The surface that this binder covers on the bacterial polar-differentiation response regulator DivK consists of one face of a helix, a neighboring loop and the start of another helix. It mixes exposed leucine, methionine and proline side chains with charged ones. The binder is a 63-residue minibinder that lays two helices across it. Every structure and binding effect described here is predicted by computation, and none is measured in a laboratory.

Target sequence: MAVKILIVEDNELNLDMLSRRLQRKGYEVSSAVDGEKGVIMARDEHPDLILMDLSLPVLDGYGATRQLKSDPKTQSIPIIALTAHAMVGDREKAVAAGCDEYEVKPIDLPRLLEKIERLVKKPAE

Starting binder: SNLLEGLSKKEKKEVRKLRRPLQIIASALIDMHEAVKNSNSELAREIKRMIKIIMKILIELDD

In silico complex, binder last:
């Protein structure tokens, strides 16, 4: 069936735009508006990949990523960090939290799709 | 109608270069919407309409 992507993003318009563009490309998309809901949905729905905004309310994206990567039920799900900044500290924090890739906003869809395809088709490590 | 219909391979490549500037504009409009959505609902509605127009164009350029 279709590859399922969970988007964790607190801005409804960013969510809507990214979701519609991914759906047009054939992905099944679900969404969560904060990190805590993102963790719950990942456990309940078992998405094939997560797009994680790092600047989230309640539980930030670094915290959510750490929780998902420490839980055997979700640790194998690839996570692409979405960040507003390409600063060295931000990338290193994302890697330390367990993110598999990162993208800088505004999203470059062809580049994001390339990373999604690569991560979803890789065998589990 | 499809923005890319009837274009040559080279022409499609050129028009698709608009994807990045439009994404930047959409991102800025989304920030503007966030700034006014609780204080000026009419302006927020107009900004959202502009975002929807850009999103439709981006989806066609994505194809």
């Amino acid at each position: 069936m279709a590859v399922k992507i969970l988007i964790v993003e607190d801005n409804e318009l960013n969510l809507d735009m990214l979701s519609r563009r991914l759906q047009r490309k054939g992905y099944e998309v679900s969404s969560a508006v904060d990190g805590e809901k993102g963790v719950i949905m990942a456990r309940d729905e078992h998405p094939d990949l997560i797009l994680m905004d790092l600047s989230l309310p309640v539980l930030d994206g670094y915290g959510a990523t750490r929780q998902l990567k420490s839980d055997p039920k979700t640790q194998s799900i690839p996570i692409i960090a979405l960040t507003a900044h390409a600063m060295v500290g931000d990338r290193e924090k994302a890697v330390a939290a367990g993110c598999d890739e990162y993208e800088v906003k505004p999203i470059d869809l062809p580049r994001l799709l390339e990373k999604i395809e690569r991560l979803v088709k890789k065998p589990a490590e | 109608s499809n923005l890319l219909e009837g274009l040559s391979k080279k022409e499609k490549k050129e028009v698709r270069k608009l994807r990045r500037p439009l994404q930047i504009i959409a991102s800025a409009l989304i920030d503007m919407h966030e700034a006014v959505k609780n204080s000026n609902s009419e302006l927020a509605r107009e900004i959202k309409r502009m975002i929807k127009i850009i999103m439709k164009i981006l989806i066609e350029l994505d194809d």

Substitutions are always in the binder. Each variant is made from, and compared with, the reference, meaning the best design so far.

What happens when the starting design receives I30V, K48Q and I59E? Predicted affinity is lower. The shorter valine keeps target L13 but loses N14, and glutamine only grazes the L13 that lysine leaned on. Binder E59 gains a salt bridge with target R20, but binder Q23 and A26 lose their contacts, which may outweigh that gain.

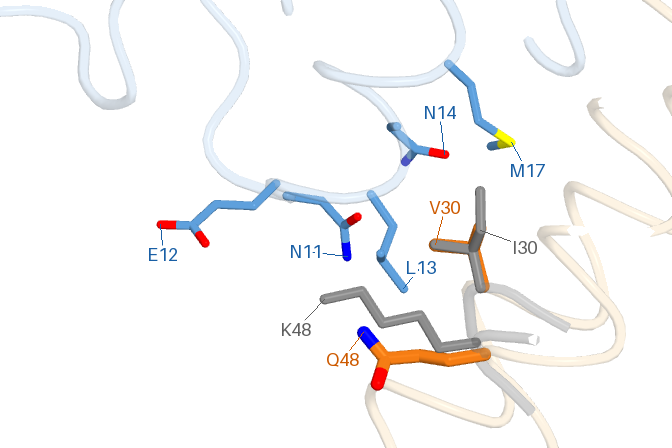
I30V and K48Q near target L13 and N14, with old side chains gray, new ones orange and target residues blue. The close-ups each come from a single predicted structure, whose polar contacts are dashed; the text follows the consensus of the predictions, so the two can differ.

How do I24V, I30M and I51L fare? Computed binding goes down. Methionine adds target M17 to the contacts of position 30, L51 settles against target L13, and position 24 remains marginal. Binder S27 loses target P106, but the contacts do not clearly explain the decline.

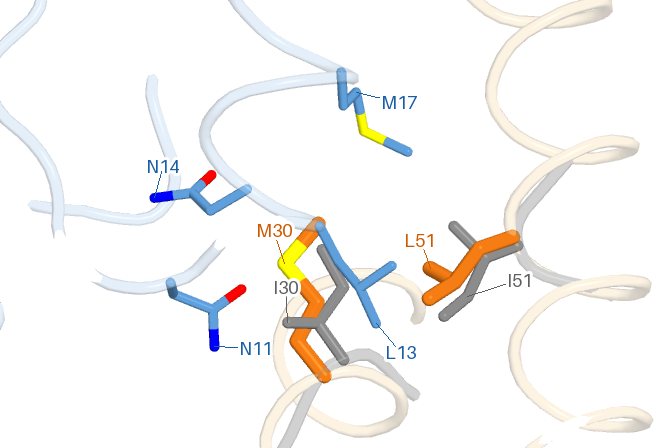
I30M and I51L beside target L13, N14 and M17.

What about Q23I, M55H and D63E? They are strongly disfavored by the calculation, which cannot place the binder reliably. Isoleucine cannot make Q23's hydrogen bond to target R21, and histidine puts a polar ring where methionine lay against target M17 and R20. No single substitution can be blamed.

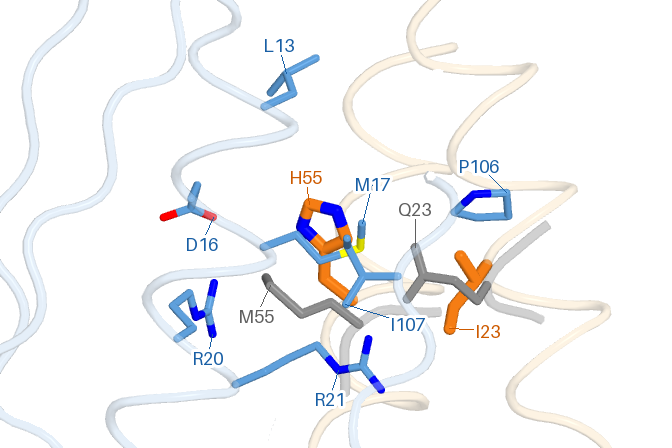
Q23I and M55H with target M17, R20, R21 and P106.

What is the effect of R20M, K52Y and M55V? They are predicted to boost binding, and this variant becomes the reference. The binder's arginine only skimmed target D108, whereas methionine rests against both P106 and D108, plausibly a better match for the nonpolar proline ring. Y52 brushes target L13 and D16. The smaller V55 keeps target M17 but gives up target R20, which binder I59 now reaches, along with R21. The credit belongs to the set.

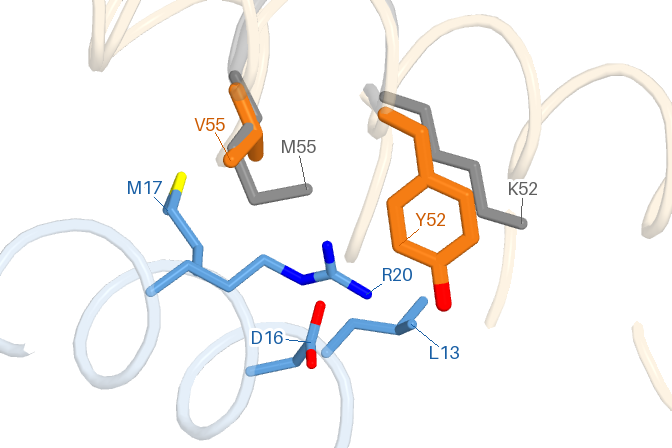
M55V and K52Y facing target L13, D16, M17 and R20.

Where do M20Q, A26G and E34F lead? The modelled interface deteriorates sharply. Glutamine loses methionine's hold on target P106 and D108, while glycine scarcely reaches target M17 and may also loosen the binder's first helix. New contacts, including F34 against target L13, apparently do not compensate.

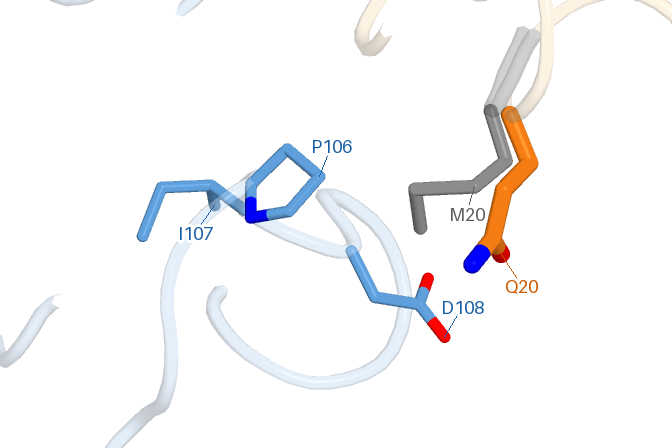
M20Q next to target P106, I107 and D108.

How does the calculation treat H33Y, V55D and D62W? It strongly disfavors them. Y33 still meets target L13. D55 gains salt bridges with target R20 and R21 but sets a charge against nonpolar M17, which is probably costly. W62 spreads over target L109 and P110 while giving up aspartate's salt bridge with R21, and binder I59 loses target R20 and R21.

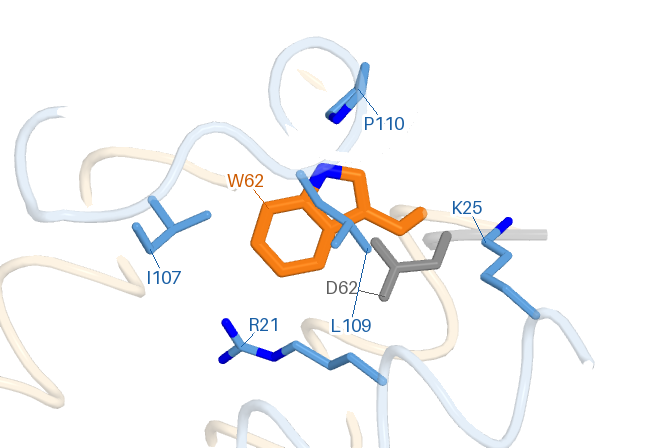
D62W among target R21, K25, L109 and P110.

What does H33N do alone? Computed binding is essentially unchanged, and the reference keeps histidine. Both side chains lie against target L13, suggesting that this contact does not require a ring.

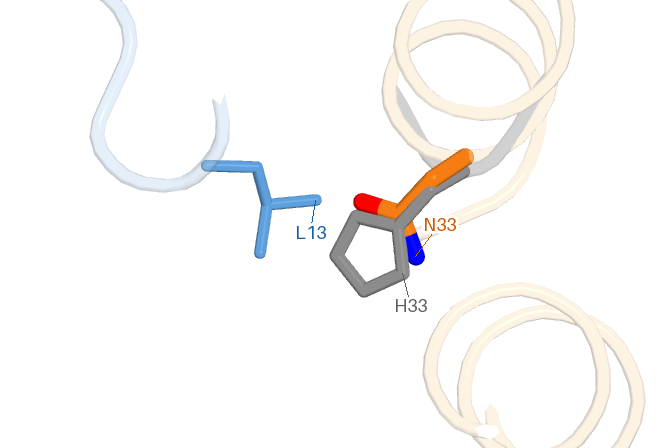
H33N beside target L13.

And I30L, H33F and K48W together? Predicted affinity is much lower, with no dependable binding arrangement. All three original residues touch target L13, so larger aromatics and a differently branched side chain may crowd that spot.

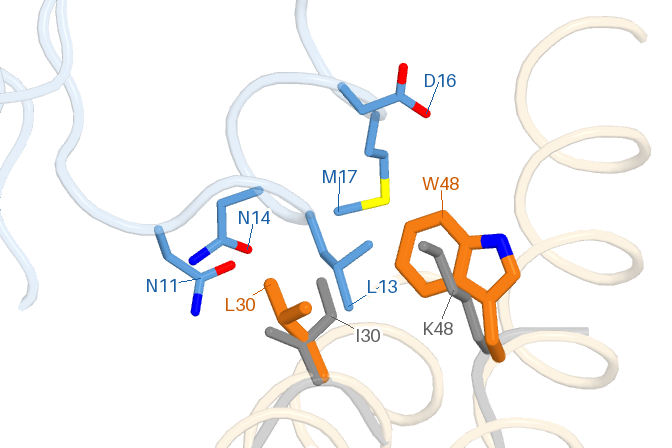
I30L and K48W, overlaid on the reference pose, near target L13, N14 and M17.

What follows from R19Y, I30Q and D63E? They are predicted to diminish binding greatly, leaving the binder's position uncertain. In the reference, R19 touches target P110, I30 covers target L13 and N14, and D63 pairs with target R24. A polar amide may suit L13 poorly, though its effect is not isolated.

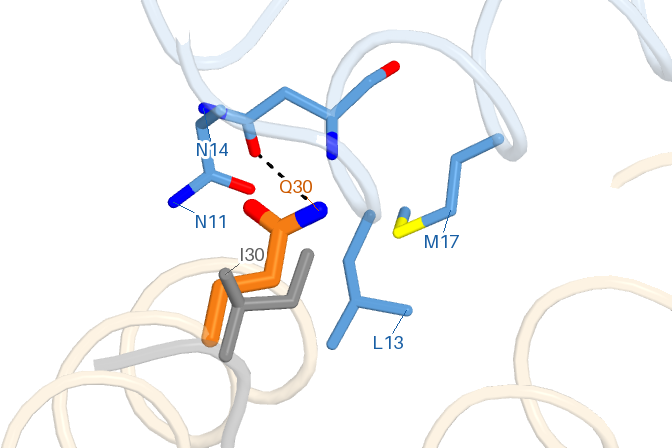
I30Q with target N11, L13, N14 and M17.

What if tyrosines arrive through R19Y, H33Y and D62Y? Computed binding goes far down, and no trustworthy complex emerges. Tyrosine cannot reproduce the salt bridge from binder D62 to target R21, which is one possible cause. The new rings might also fit poorly against target P110 and L13.

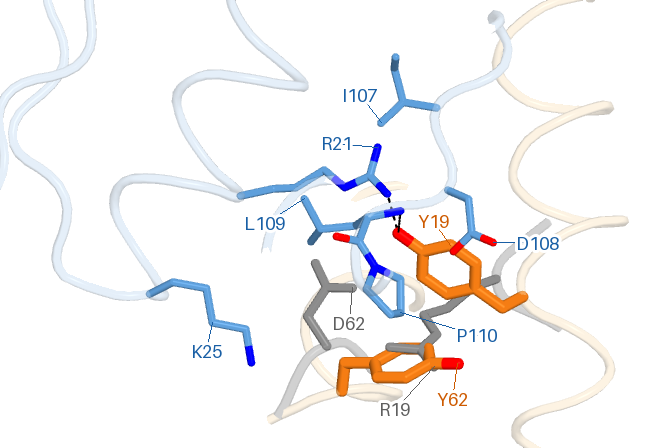
D62Y and R19Y near target R21, K25, L109 and P110.

How does D62F behave by itself? The modelled interface deteriorates severely. Aspartate makes a salt bridge with target R21, a backbone hydrogen bond with K25 and a contact with L109, whereas phenylalanine finds no lasting partner. Gains elsewhere, including a salt bridge from binder R19 to target D108, do not make up the loss.

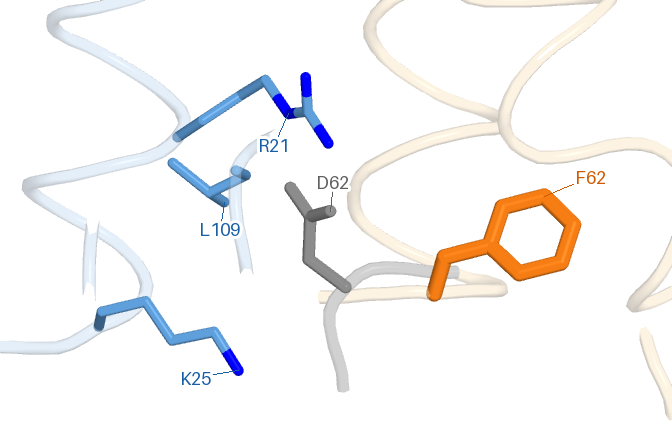
D62F beside target R21, K25 and L109.

And D62Q at the same position? Predicted affinity is lower, though the drop is smaller than with phenylalanine. Glutamine hydrogen-bonds to target R21 and retains K25 and L109. Its neutral amide cannot form a salt bridge, which suggests that the negative charge itself matters here.

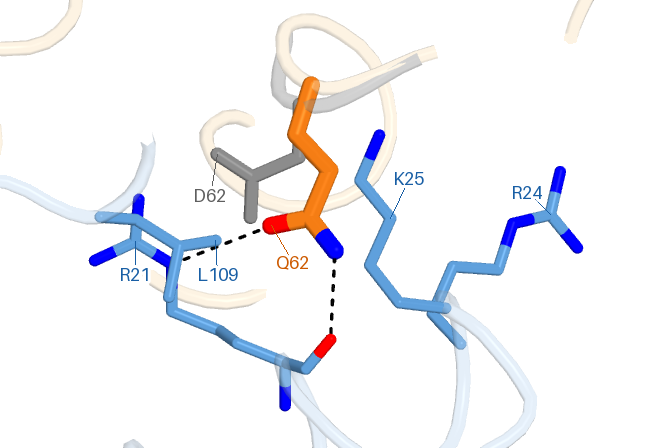
D62Q with target R21, R24, K25 and L109.

What does I59L change? Computed binding goes up, and the substitution is carried forward. Leucine lies against the same target R20, R21 and R24 as isoleucine, while binder Y52 gains a hydrogen bond and closer contact with target D16. Arginines have nonpolar stems beneath their charged tips, and leucine's shape may fit these better. Its greater preference for helices may also help.

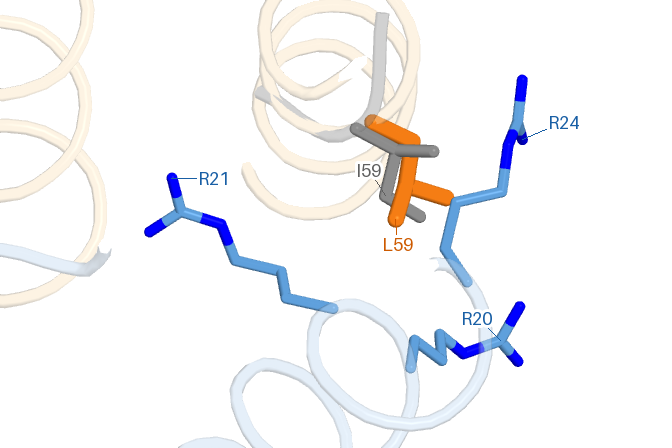
I59L among target R20, R21 and R24.

How do Q23V, I51V and Y52F compare with that reference? The modelled interface improves, and all three are kept. V23 retains target P106 without the hydrogen bond to R21, F52 retains target L13 but leaves D16 and R20, and position 51 stays peripheral. Meanwhile, binder M20 reaches target I107, V55 reaches target R20, and K48 forms a salt bridge with target E12. A better overall fit may outweigh the lost hydrogen bonds.

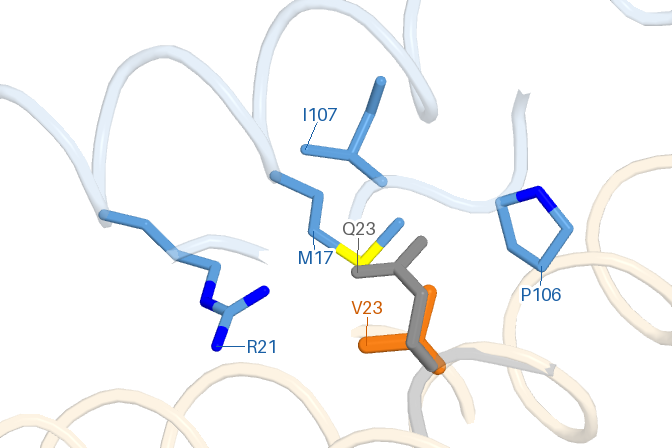
Q23V near target M17, R21, P106 and I107.

What comes of I30Q, L59E and D62Y? They are heavily disfavored, and the calculation settles on no convincing placement. Nonpolar side chains facing target L13 and the arginines become polar or charged, and position 62 loses the charge that pairs with target R21. Any of these could contribute.

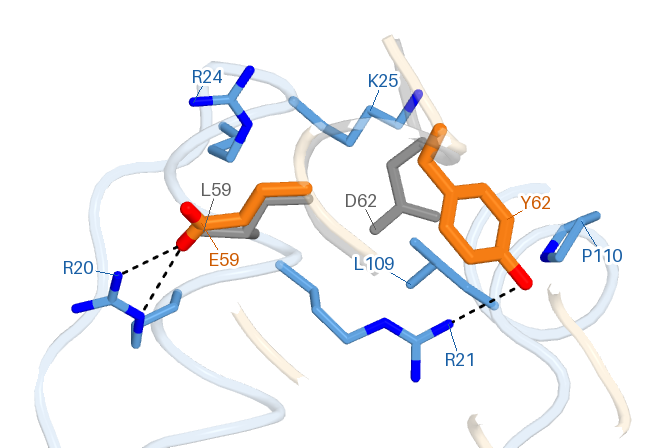
D62Y and L59E facing target R20, R21, R24 and K25.

How does the interface respond to L59W? Predicted affinity is far lower. Tryptophan hydrogen-bonds to the backbone of target R20 but loses R21. Binder F52 also leaves target L13, and D63 loses its salt bridge with target R24, suggesting that the bulky ring displaces the binder's second helix.

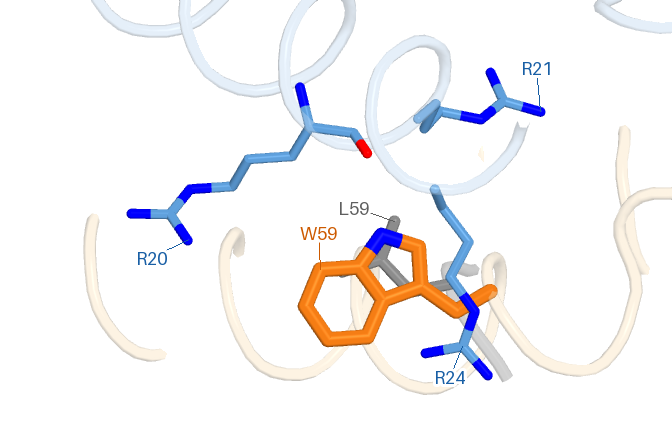
L59W beside target R20, R21 and R24.

What about E34T? Computed binding holds about level, so the reference keeps glutamate. Threonine turns a glancing contact with target N11 into a hydrogen bond. At this edge of the site, such a bond may merely replace one with water.

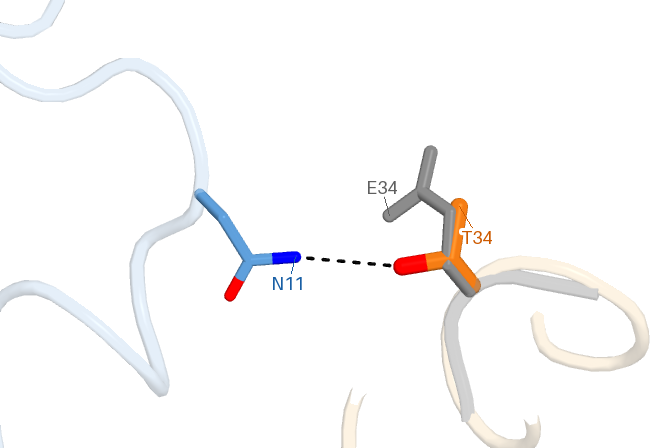
E34T next to target N11.

What results from I30N, L59Q and D63E? They are predicted to diminish binding substantially. N30 adds a hydrogen bond to target N14, Q59 adds one to the backbone of target R20, and E63 preserves the salt bridge with target R24. However, position 59 no longer nestles against target R20 and R21, and binder F52 loses target L13. The polar bonds seem a poor exchange for nonpolar contact.

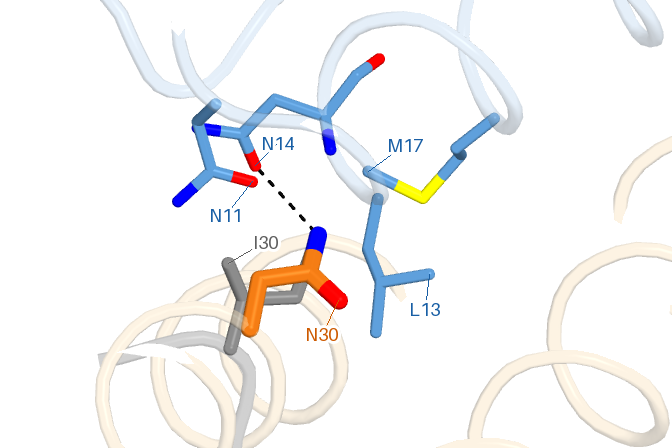
I30N with target N11, L13, N14 and M17.

The best design overall is the variant that introduces Q23V, I51V and Y52F. It differs from the start by R20M, Q23V, I51V, K52F, M55V and I59L. Its predicted affinity is much higher than the starting binder's, and its interface is modelled with confidence.

Final binder: SNLLEGLSKKEKKEVRKLRMPLVIIASALIDMHEAVKNSNSELAREIKRMVFIIVKILLELDD

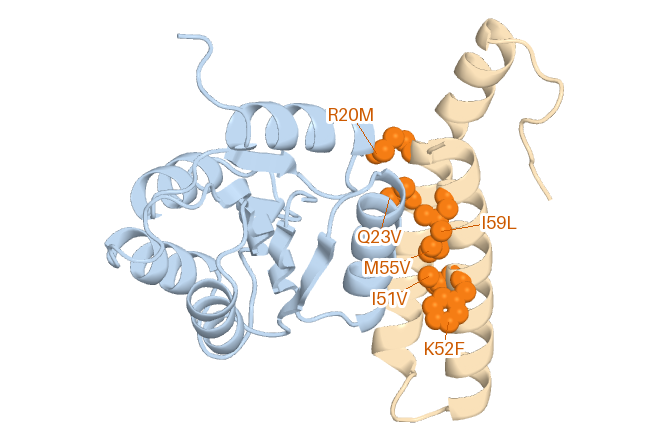
The whole final complex, with the target pale blue, the binder pale orange and side chains that differ from the start as orange spheres.

Against this target, the predictions favor a closely fitted nonpolar face with charges at its ends. On the binder's first helix, M20 and V23 cover the target loop around P106, A26 meets target M17, and I30 covers target L13 and N14. On the second, F52 and V55 rest on target L13 and M17, respectively, and L59 lies among target R20, R21 and R24. Binder K48, D62 and D63 pair with target E12, R21 and R24, in that order.

The clearest preferences come from single substitutions: leucine over isoleucine or tryptophan at binder position 59, and aspartate over glutamine or phenylalanine at 62. Positions 33 and 34 tolerate asparagine and threonine. Every variant that replaces I30 is disfavored, although each carries other substitutions too. The predictions argue against removing the charge at 62 or adding bulk at 59 and, less directly, against polar side chains at 20, 30, 55 and 59, even when they bring a new hydrogen bond or salt bridge.